Interviewer: The target is a putative restriction endonuclease domain-containing protein from Synechococcaceae.

Target sequence: MTLAARLDPYIRRYTFEEFHRLIESGQIEEPNQLELIDGLLVQKMTKGERHAAYCSRLYRLLVGLVQEQAIVRTQDPVQLPPNHEPEPDFAIVRFQQDEYRSRHPQPEDIYLIIEVADSSLTYDREVKLGLYAKAGIPNYWILNLQENCLETYSLPTGSGVYQKREAYTPEEKVGIPGIRAGELSLDQVFSIG

Starting minibinder: DEVEVKVGRFESEGKKYLSVSFYDPDINAQYLLALPLDEFLGGKNSDNFTDEQLEEKVKEILN

Here is the predicted structure of the unmutated complex.
Amino acid sequence: MTLAARLDPYIRRYTFEEFHRLIESGQIEEPNQLELIDGLLVQKMTKGERHAAYCSRLYRLLVGLVQEQAIVRTQDPVQLPPNHEPEPDFAIVRFQQDEYRSRHPQPEDIYLIIEVADSSLTYDREVKLGLYAKAGIPNYWILNLQENCLETYSLPTGSGVYQKREAYTPEEKVGIPGIRAGELSLDQVFSIG
Amino acid sequence: DEVEVKVGRFESEGKKYLSVSFYDPDINAQYLLALPLDEFLGGKNSDNFTDEQLEEKVKEILN
């Protein structure tokens, strides 16, 4: 149970429209630092050099493997009903001609969400995992920088759990969900150190 | 171990709100919440409370 849940009887939860109006209003200092999670405003964590290095490496590898089969989005919103709008480190989404100019990706558009986790590991495992599973995101990965492994989650349930969890070591390879011949060699990711 | 809290006040659509900002160390997340003051104070007039008193009420719930 999060500390926020202790205030739950009193909390006003924002809709997508209310959140976007708040961001557009100019009333929030640094609005790009906020995510909408279960209708609550959560400040994104500051990204350190290690997190940024792994994101840069992973981005390059993913683009090379995915090519024209899907779109690799980085740190951009996805809109997950009823009131979640996180900005995952990566989302692999279905091809759309307008590159989602008209709307953010929704659960039916998403093959895979990836979070690169160092200081955020507990949040990614305990808050975001439940949110993604409940939204029906078919595949969720945590690139776990604390333990040097890739955690994969699949078979989501409406109760906010994934029925299948696997852990991959740096010596292993993993297929990118929804991508033909898209096999990621984890040693190419973790070679940064 | 005591949760540090910052509060502020704002109005939206004719209702008064308490903004509550705190860091949850167990999950390493910073929250910014909005609490309707009339419900939070059980119908009491929020003008009779200082920000420090409201902050303490939030701390009592979080700690």

Designer: Every structure and binding outcome here is a computed prediction, with no measurement behind it.

Interviewer: The first mutant is D24P/D26S/I27V/L33M. Binder Asp24 hydrogen-bonds to the target's Leu3 backbone, Asp26 grazes target Thr122, Ile27 meets target Thr2 and Thr122, and Leu33 rests on target Ile11 and Leu40. Do these swaps reduce affinity?

Designer: Yes, predicted affinity falls sharply. The binder has no reliable placement, so contacts can't explain why, though proline lacks the side-chain oxygens that could bond to target Leu3.

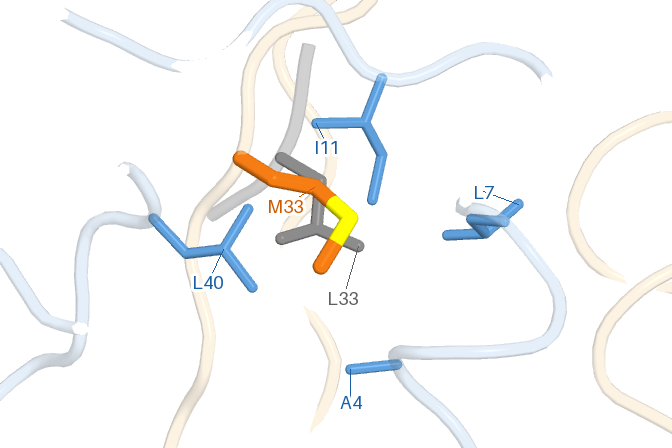
L33M near target Ala4, Leu7, Ile11 and Leu40, with the old side chain gray, the new one orange and target residues blue. Here and below, any dashes link polar atoms that lie close in one sampled model; some don't hold up in repeat predictions, and the text doesn't count them.

Interviewer: In S12E/L32F, binder Ser12 starts out brushing target Arg12, while Leu32 lies against target Leu41 and pairs with its backbone. Would this mutant lose grip?

Designer: No, its predicted grip tightens greatly, making it the current lead. Binder Glu12 forms a salt bridge with target Arg12. Phe32 keeps the backbone bond and spreads across target Leu34, Leu41 and Gln43. Charge pairing and the broader nonpolar surface may both contribute.

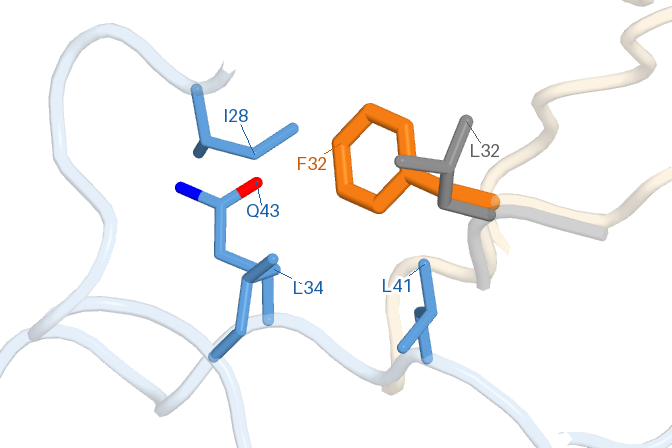
L32F beside target Ile28, Leu34, Leu41 and Gln43.

Interviewer: On that lead comes I27F/Y31Q/P36S/N63Q. Binder Ile27 touches target Thr2, Thr122 and Tyr123, and Tyr31 covers target Ala4, Leu40 and Val42. Pro36 skims target Tyr10 and Arg12, and Asn63 target Arg6. Is binding raised, lowered or preserved?

Designer: Lowered substantially, in the prediction. Binder Ser36 and Gln63 gain backbone hydrogen bonds, and new contacts appear elsewhere, but Phe27 hardly engages, Gln31 has no stable partner, and Asp24 releases target Leu3. The lost nonpolar packing probably outweighs the gains.

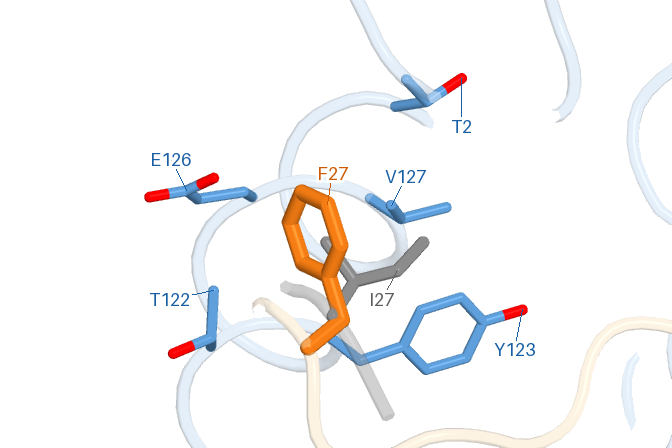
I27F near target Thr2, Thr122 and Tyr123.

Interviewer: F32E/A34I replaces the binder's ring over target Leu34, Leu41 and Gln43, and its Ala34, which touches target Arg12 and bonds to its backbone. Harmful or helpful?

Designer: Very harmful, the prediction suggests. Binder Ile34 adds contact with target Tyr14, but Glu32 retains only the backbone bond. A carboxylate likely makes a poor cover for the target's leucines.

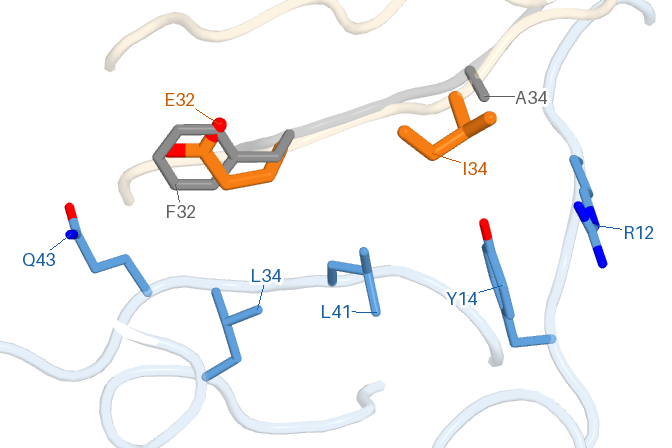
F32E/A34I with target Arg12, Tyr14, Leu34, Leu41 and Gln43.

Interviewer: Take F22A/I27R/A34K/L35D. Binder Phe22 sits on target Leu3 and Ala4, Ile27 by target Thr122, Ala34 on target Arg12, and Leu35 on target Tyr10. Does affinity drop?

Designer: Yes, it is predicted to drop steeply, and no dependable bound arrangement emerges. I can only infer that removing a ring and putting charges at nonpolar positions spoils the fit.

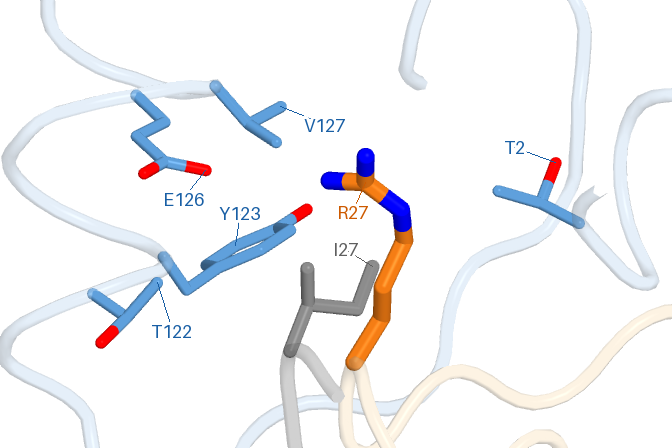
I27R near target Thr2, Thr122, Tyr123 and Glu126.

Interviewer: In I27V/N28H/Y31F/F40L, binder Ile27 initially touches target Thr2, Thr122 and Tyr123, and Asn28 meets target Met45 and the Ser119 backbone. Binder Tyr31 covers the patch around target Val42, and Phe40 meets target Tyr10. Would the grip loosen?

Designer: Yes, the modelled grip loosens. Binder Phe31 and Leu40 keep their predecessors' partners, but Val27 trades target Thr122 and Tyr123 for Val127. His28 shifts to target Thr122, losing the Ser119 hydrogen bond. That local rearrangement may be the cost.

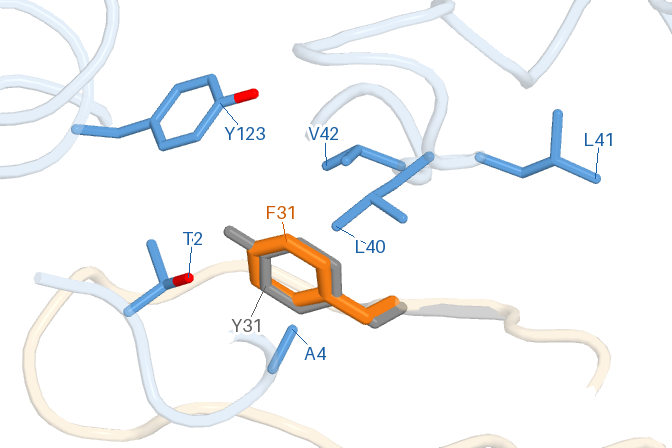
Y31F among target Thr2, Ala4, Leu40 and Val42.

Interviewer: I27H/Q30E/I61V/N63L changes that same binder Ile27, along with Gln30, which lies against target Gln43, Ile61 on target Arg6 and Leu7, and Asn63, just reaching target Arg6. Does binding rise, fall or hold?

Designer: It is predicted to fall. Binder His27 exchanges target Thr122 for Val127, and Glu30 keeps only its backbone bond to target Gln43. Positions 61 and 63 keep their partners. Hydrogen bonds to the target's Leu3 and Ser119 backbones also disappear, which plausibly matters.

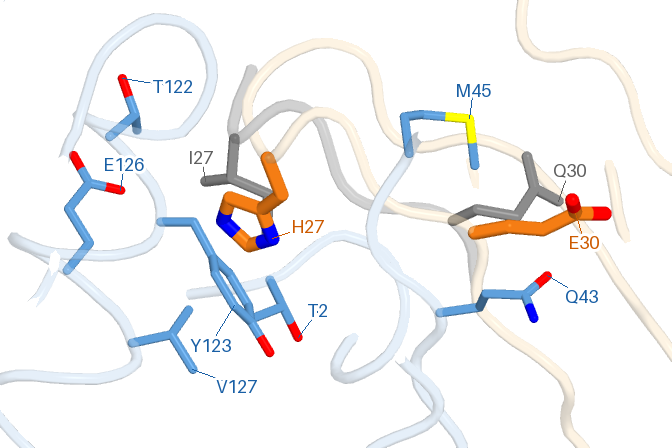
I27H/Q30E with target Thr2, Gln43, Tyr123 and Val127.

Interviewer: For Q30R/P36N/E39T/F49Y, binder Gln30 pairs with target Gln43, Pro36 skims target Tyr10 and Arg12, and Glu39 grazes target Pro9 and Tyr10. Binder Phe49 has no lasting contact. Harmful or helpful?

Designer: Helpful, by the prediction, so these swaps join S12E/L32F in the current lead. Binder Arg30 holds target Gln43 as before, and Tyr49 stays out of contact. Asn36 bonds backbone to backbone with target Tyr10, Thr39 settles against that tyrosine, and Leu35 reaches target Leu7. Replacing proline supplies a backbone NH that may extend strand pairing, though no swap is tested alone.

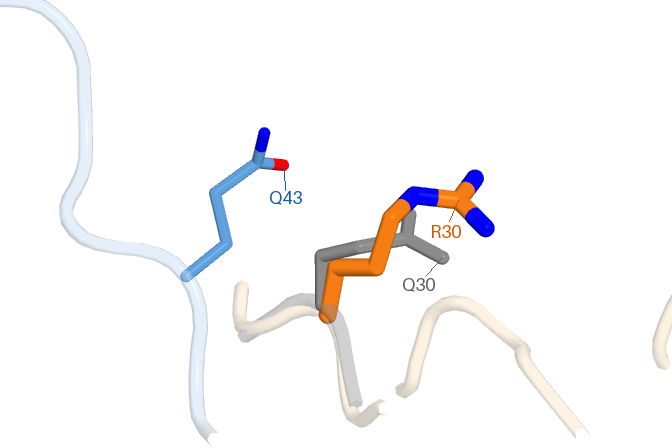
Q30R beside target Gln43.

Interviewer: In S19A/I27V/N36D/E60R, binder Ser19 and Glu60 have no regular partners, Ile27 touches target Thr2, Thr122 and Tyr123, and Asn36 makes that new bond. Is affinity reduced?

Designer: Yes, computed affinity is lower. Binder Asp36 keeps the bond, while Ala19 and Arg60 remain unengaged. Val27 trades target Thr2 for Val127, and Leu33 slips from target Ile11 to Leu7. These shifts might contribute, but offer no clear explanation.

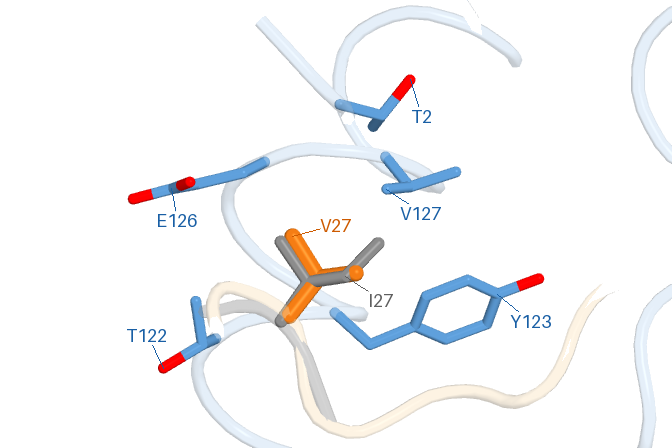
I27V near target Thr2, Thr122, Tyr123 and Val127.

Interviewer: E12D/Y31L/L35K/I61L alters binder Glu12, bridged to target Arg12, and Tyr31, on the target's Val42 patch. Binder Leu35 covers target Leu7, Tyr10 and Ile11, and Ile61 meets target Arg6 and Leu7. Would it lose grip?

Designer: Yes, a much looser grip is expected, with no trustworthy placement to inspect. Lysine in a nonpolar patch is one suspect, and the missing aromatic ring another.

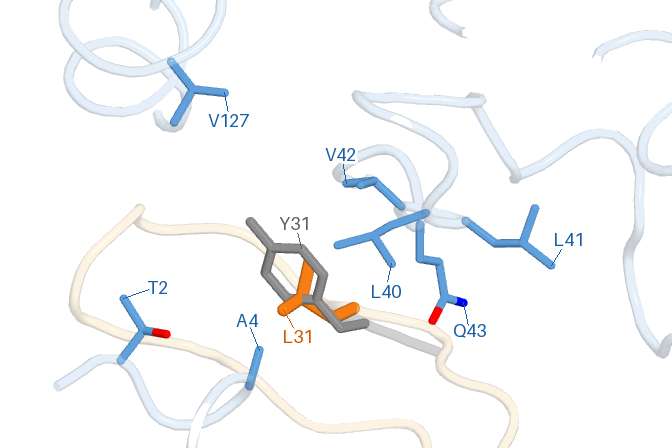
Y31L near target Ala4, Leu40 and Val42.

Interviewer: With Y17S/L35V/N36H/I61V, binder Tyr17 starts on target Arg12, while Leu35, Asn36 and Ile61 line the target stretch from Arg6 to Ile11. Does this raise, lower or preserve binding?

Designer: It lowers predicted binding considerably. Binder His36 adds contact with target Arg12 and Val61 keeps its partners, but Ser17 disengages, Val35 reaches only target Tyr10, and Leu33 leaves target Leu40. The shorter side chains probably leave gaps.

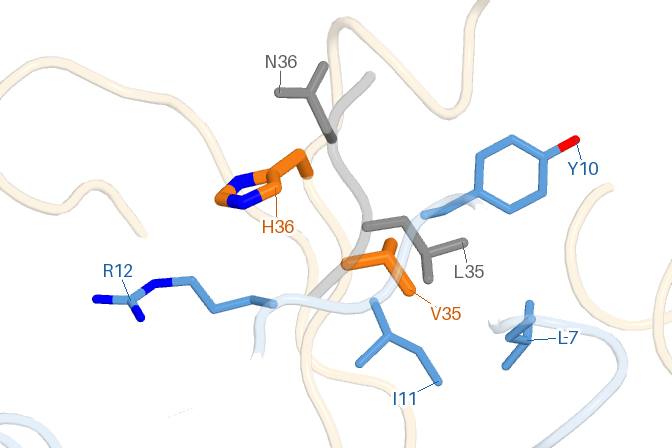
L35V/N36H with target Leu7, Tyr10, Ile11 and Arg12.

Interviewer: D24V/N63E replaces binder Asp24, bonded to the target's Leu3 backbone, and Asn63, brushing target Arg6. Does it hurt or help?

Designer: It hurts badly, as modelled. Binder Glu63 gains a backbone hydrogen bond with target Arg6, but Val24 touches target Leu3 without bonding, and Ala29 and Arg30 lose packing. Aspartate may cap the start of the target's helix, which valine cannot do.

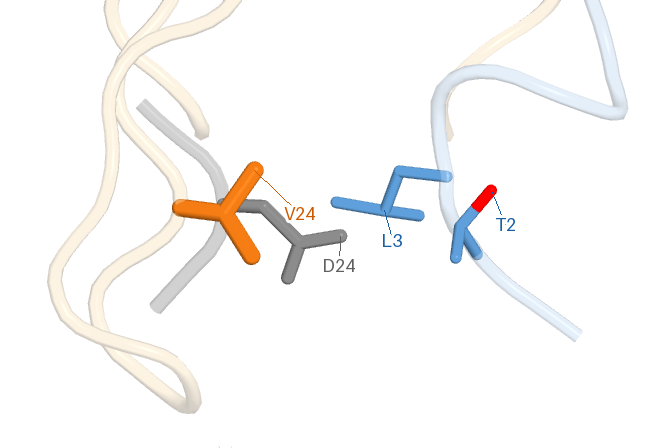
D24V beside target Thr2 and Leu3.

Interviewer: Consider N28Q/A34L/L35I/F40Y. Binder Asn28 holds target Met45 and Ser119, Ala34 meets target Arg12, Leu35 covers target Leu7, Tyr10 and Ile11, and Phe40 shares that tyrosine. Does affinity decline?

Designer: Yes, markedly, according to the prediction. Binder Leu34 gains target Tyr14 and Tyr40 stays on target Tyr10, but Gln28 loses the hydrogen bond and Ile35 retains only target Tyr10. Length and branching seem to matter even when the chemistry is similar.

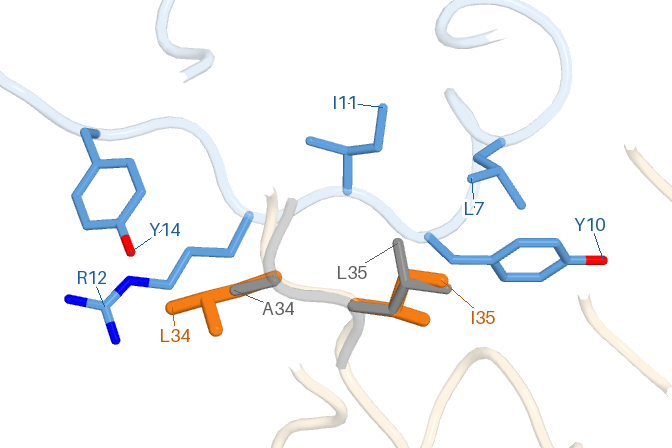
A34L/L35I with target Leu7, Tyr10, Ile11, Arg12 and Tyr14.

Interviewer: In Y23H/F40L, binder Tyr23 has no consistent partner and Phe40 leans on target Tyr10. Would the grip weaken?

Designer: No, the predicted grip stays about the same, and the current lead stands. Binder His23 remains unengaged and Leu40 still meets target Tyr10, while Val58 picks up target Leu7 and Ile61 target Tyr10. Leucine may suffice because nearby side chains share the packing.

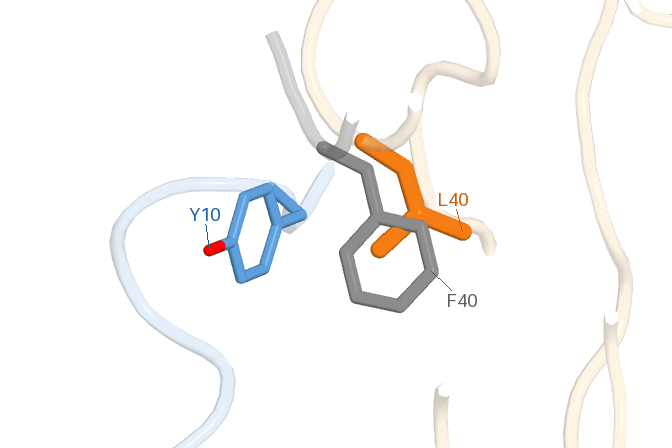
F40L beside target Tyr10.

Interviewer: For F10Y/F22M/I27H/L62E, binder Phe10 grazes target Arg12, Phe22 covers target Leu3 and Ala4, and Ile27 meets target Thr2, Thr122 and Tyr123. Binder Leu62 touches target Leu3 and Leu7, with a backbone bond to Arg6. Is binding raised, lowered or preserved?

Designer: Greatly lowered, in the prediction, despite new hydrogen bonds from binder Tyr10 to target Arg12 and from His27 to target Glu126. Binder Met22 trades target Ala4 for Leu7, Glu62 keeps only target Leu3, and Asp24 loses its bond. Disturbing the hold on that helix probably costs more than the new bonds repay.

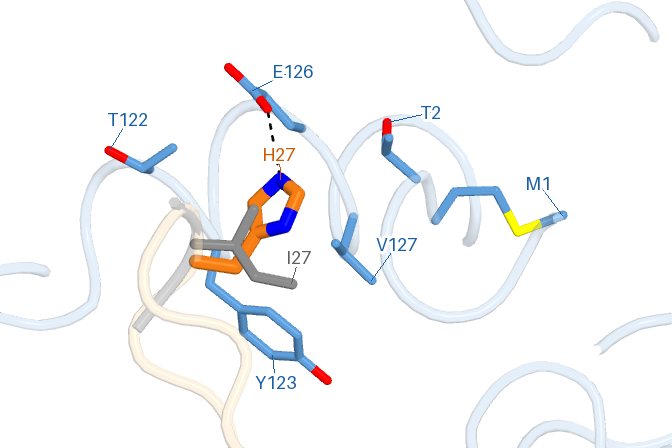
I27H among target Thr122, Tyr123, Glu126 and Val127.

Interviewer: D24A/A34I changes binder Asp24, bonded to target Leu3, and Ala34, paired with target Arg12. Harmful or helpful?

Designer: Strongly harmful, the prediction suggests. Binder Ala24 scarcely reaches target Leu3. Ile34 keeps its backbone bond but now rests on target Tyr14 and Leu41, while binder Ile27, Tyr31 and Phe32 each lose some original packing. The missing hydrogen bond and the added bulk could both be responsible.

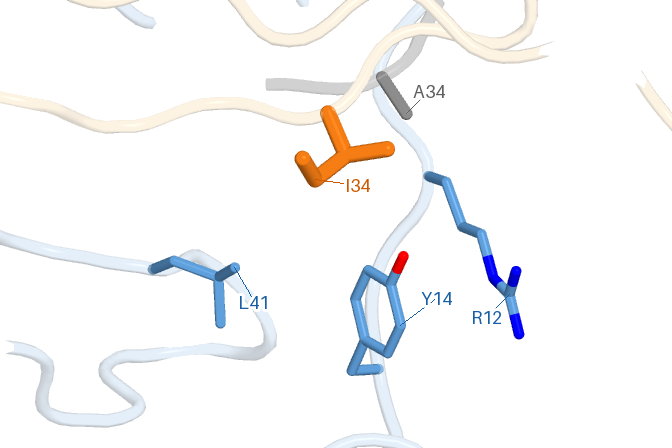
A34I near target Arg12, Tyr14 and Leu41.

Interviewer: In L33F/I61L, binder Leu33 begins on target Ile11 and Leu40, and Ile61 on target Arg6 and Leu7. Does this reduce affinity?

Designer: Yes, predicted affinity is far lower. Binder Phe33 adds target Leu7 while Leu35 loses it, and Leu61 trades target Arg6 for Tyr10. The ring may crowd its neighbors, though either swap could be the cause.

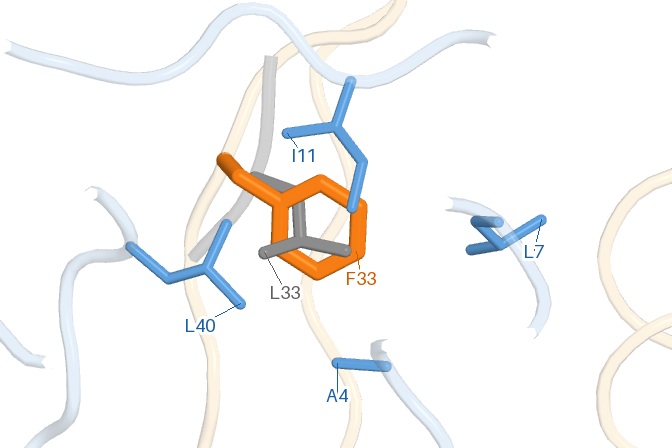
L33F among target Ala4, Leu7, Ile11 and Leu40.

Interviewer: Which design comes out best overall?

Designer: The one carrying S12E/Q30R/L32F/P36N/E39T/F49Y. It is predicted to bind far better than the start, with a confidently modelled interface.

Its sequence: DEVEVKVGRFEEEGKKYLSVSFYDPDINARYFLALNLDTFLGGKNSDNYTDEQLEEKVKEILN

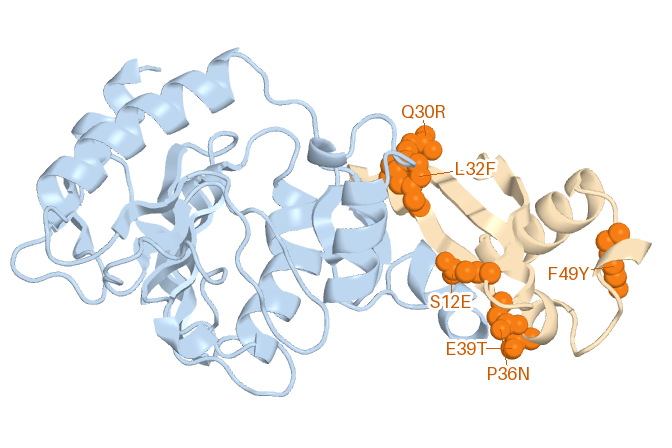
The whole final complex, with the target pale blue, the binder pale orange and side chains that differ from the start as orange spheres.

Interviewer: What does this target want from a binder?

Designer: The predictions favor a strand whose backbone at binder positions 30, 32, 34 and 36 pairs with target Gln43, Leu41, Arg12 and Tyr10, respectively. Along it, they favor aromatics at 31 and 32, leucines at 33 and 35, a small alanine at 34, and a backbone NH at 36.

Around that strand, they favor binder Glu12 and Tyr17 against target Arg12, and nonpolar Phe22, Ile61 and Leu62 against the target helix bearing Leu3 and Leu7. Short polar side chains, binder Asp24 and Asn28, suit the target's Leu3 and Ser119 backbones, with binder Ile27 packed nearby. Binder position 40 appears to accept phenylalanine or leucine.

Because the swaps come in groups, each preference is an inference. Still, the predictions argue against charges at nonpolar binder positions 32, 35 and 62, extra bulk at 33 or 34, replacing Ile27, and giving up the Asp24 hydrogen bond.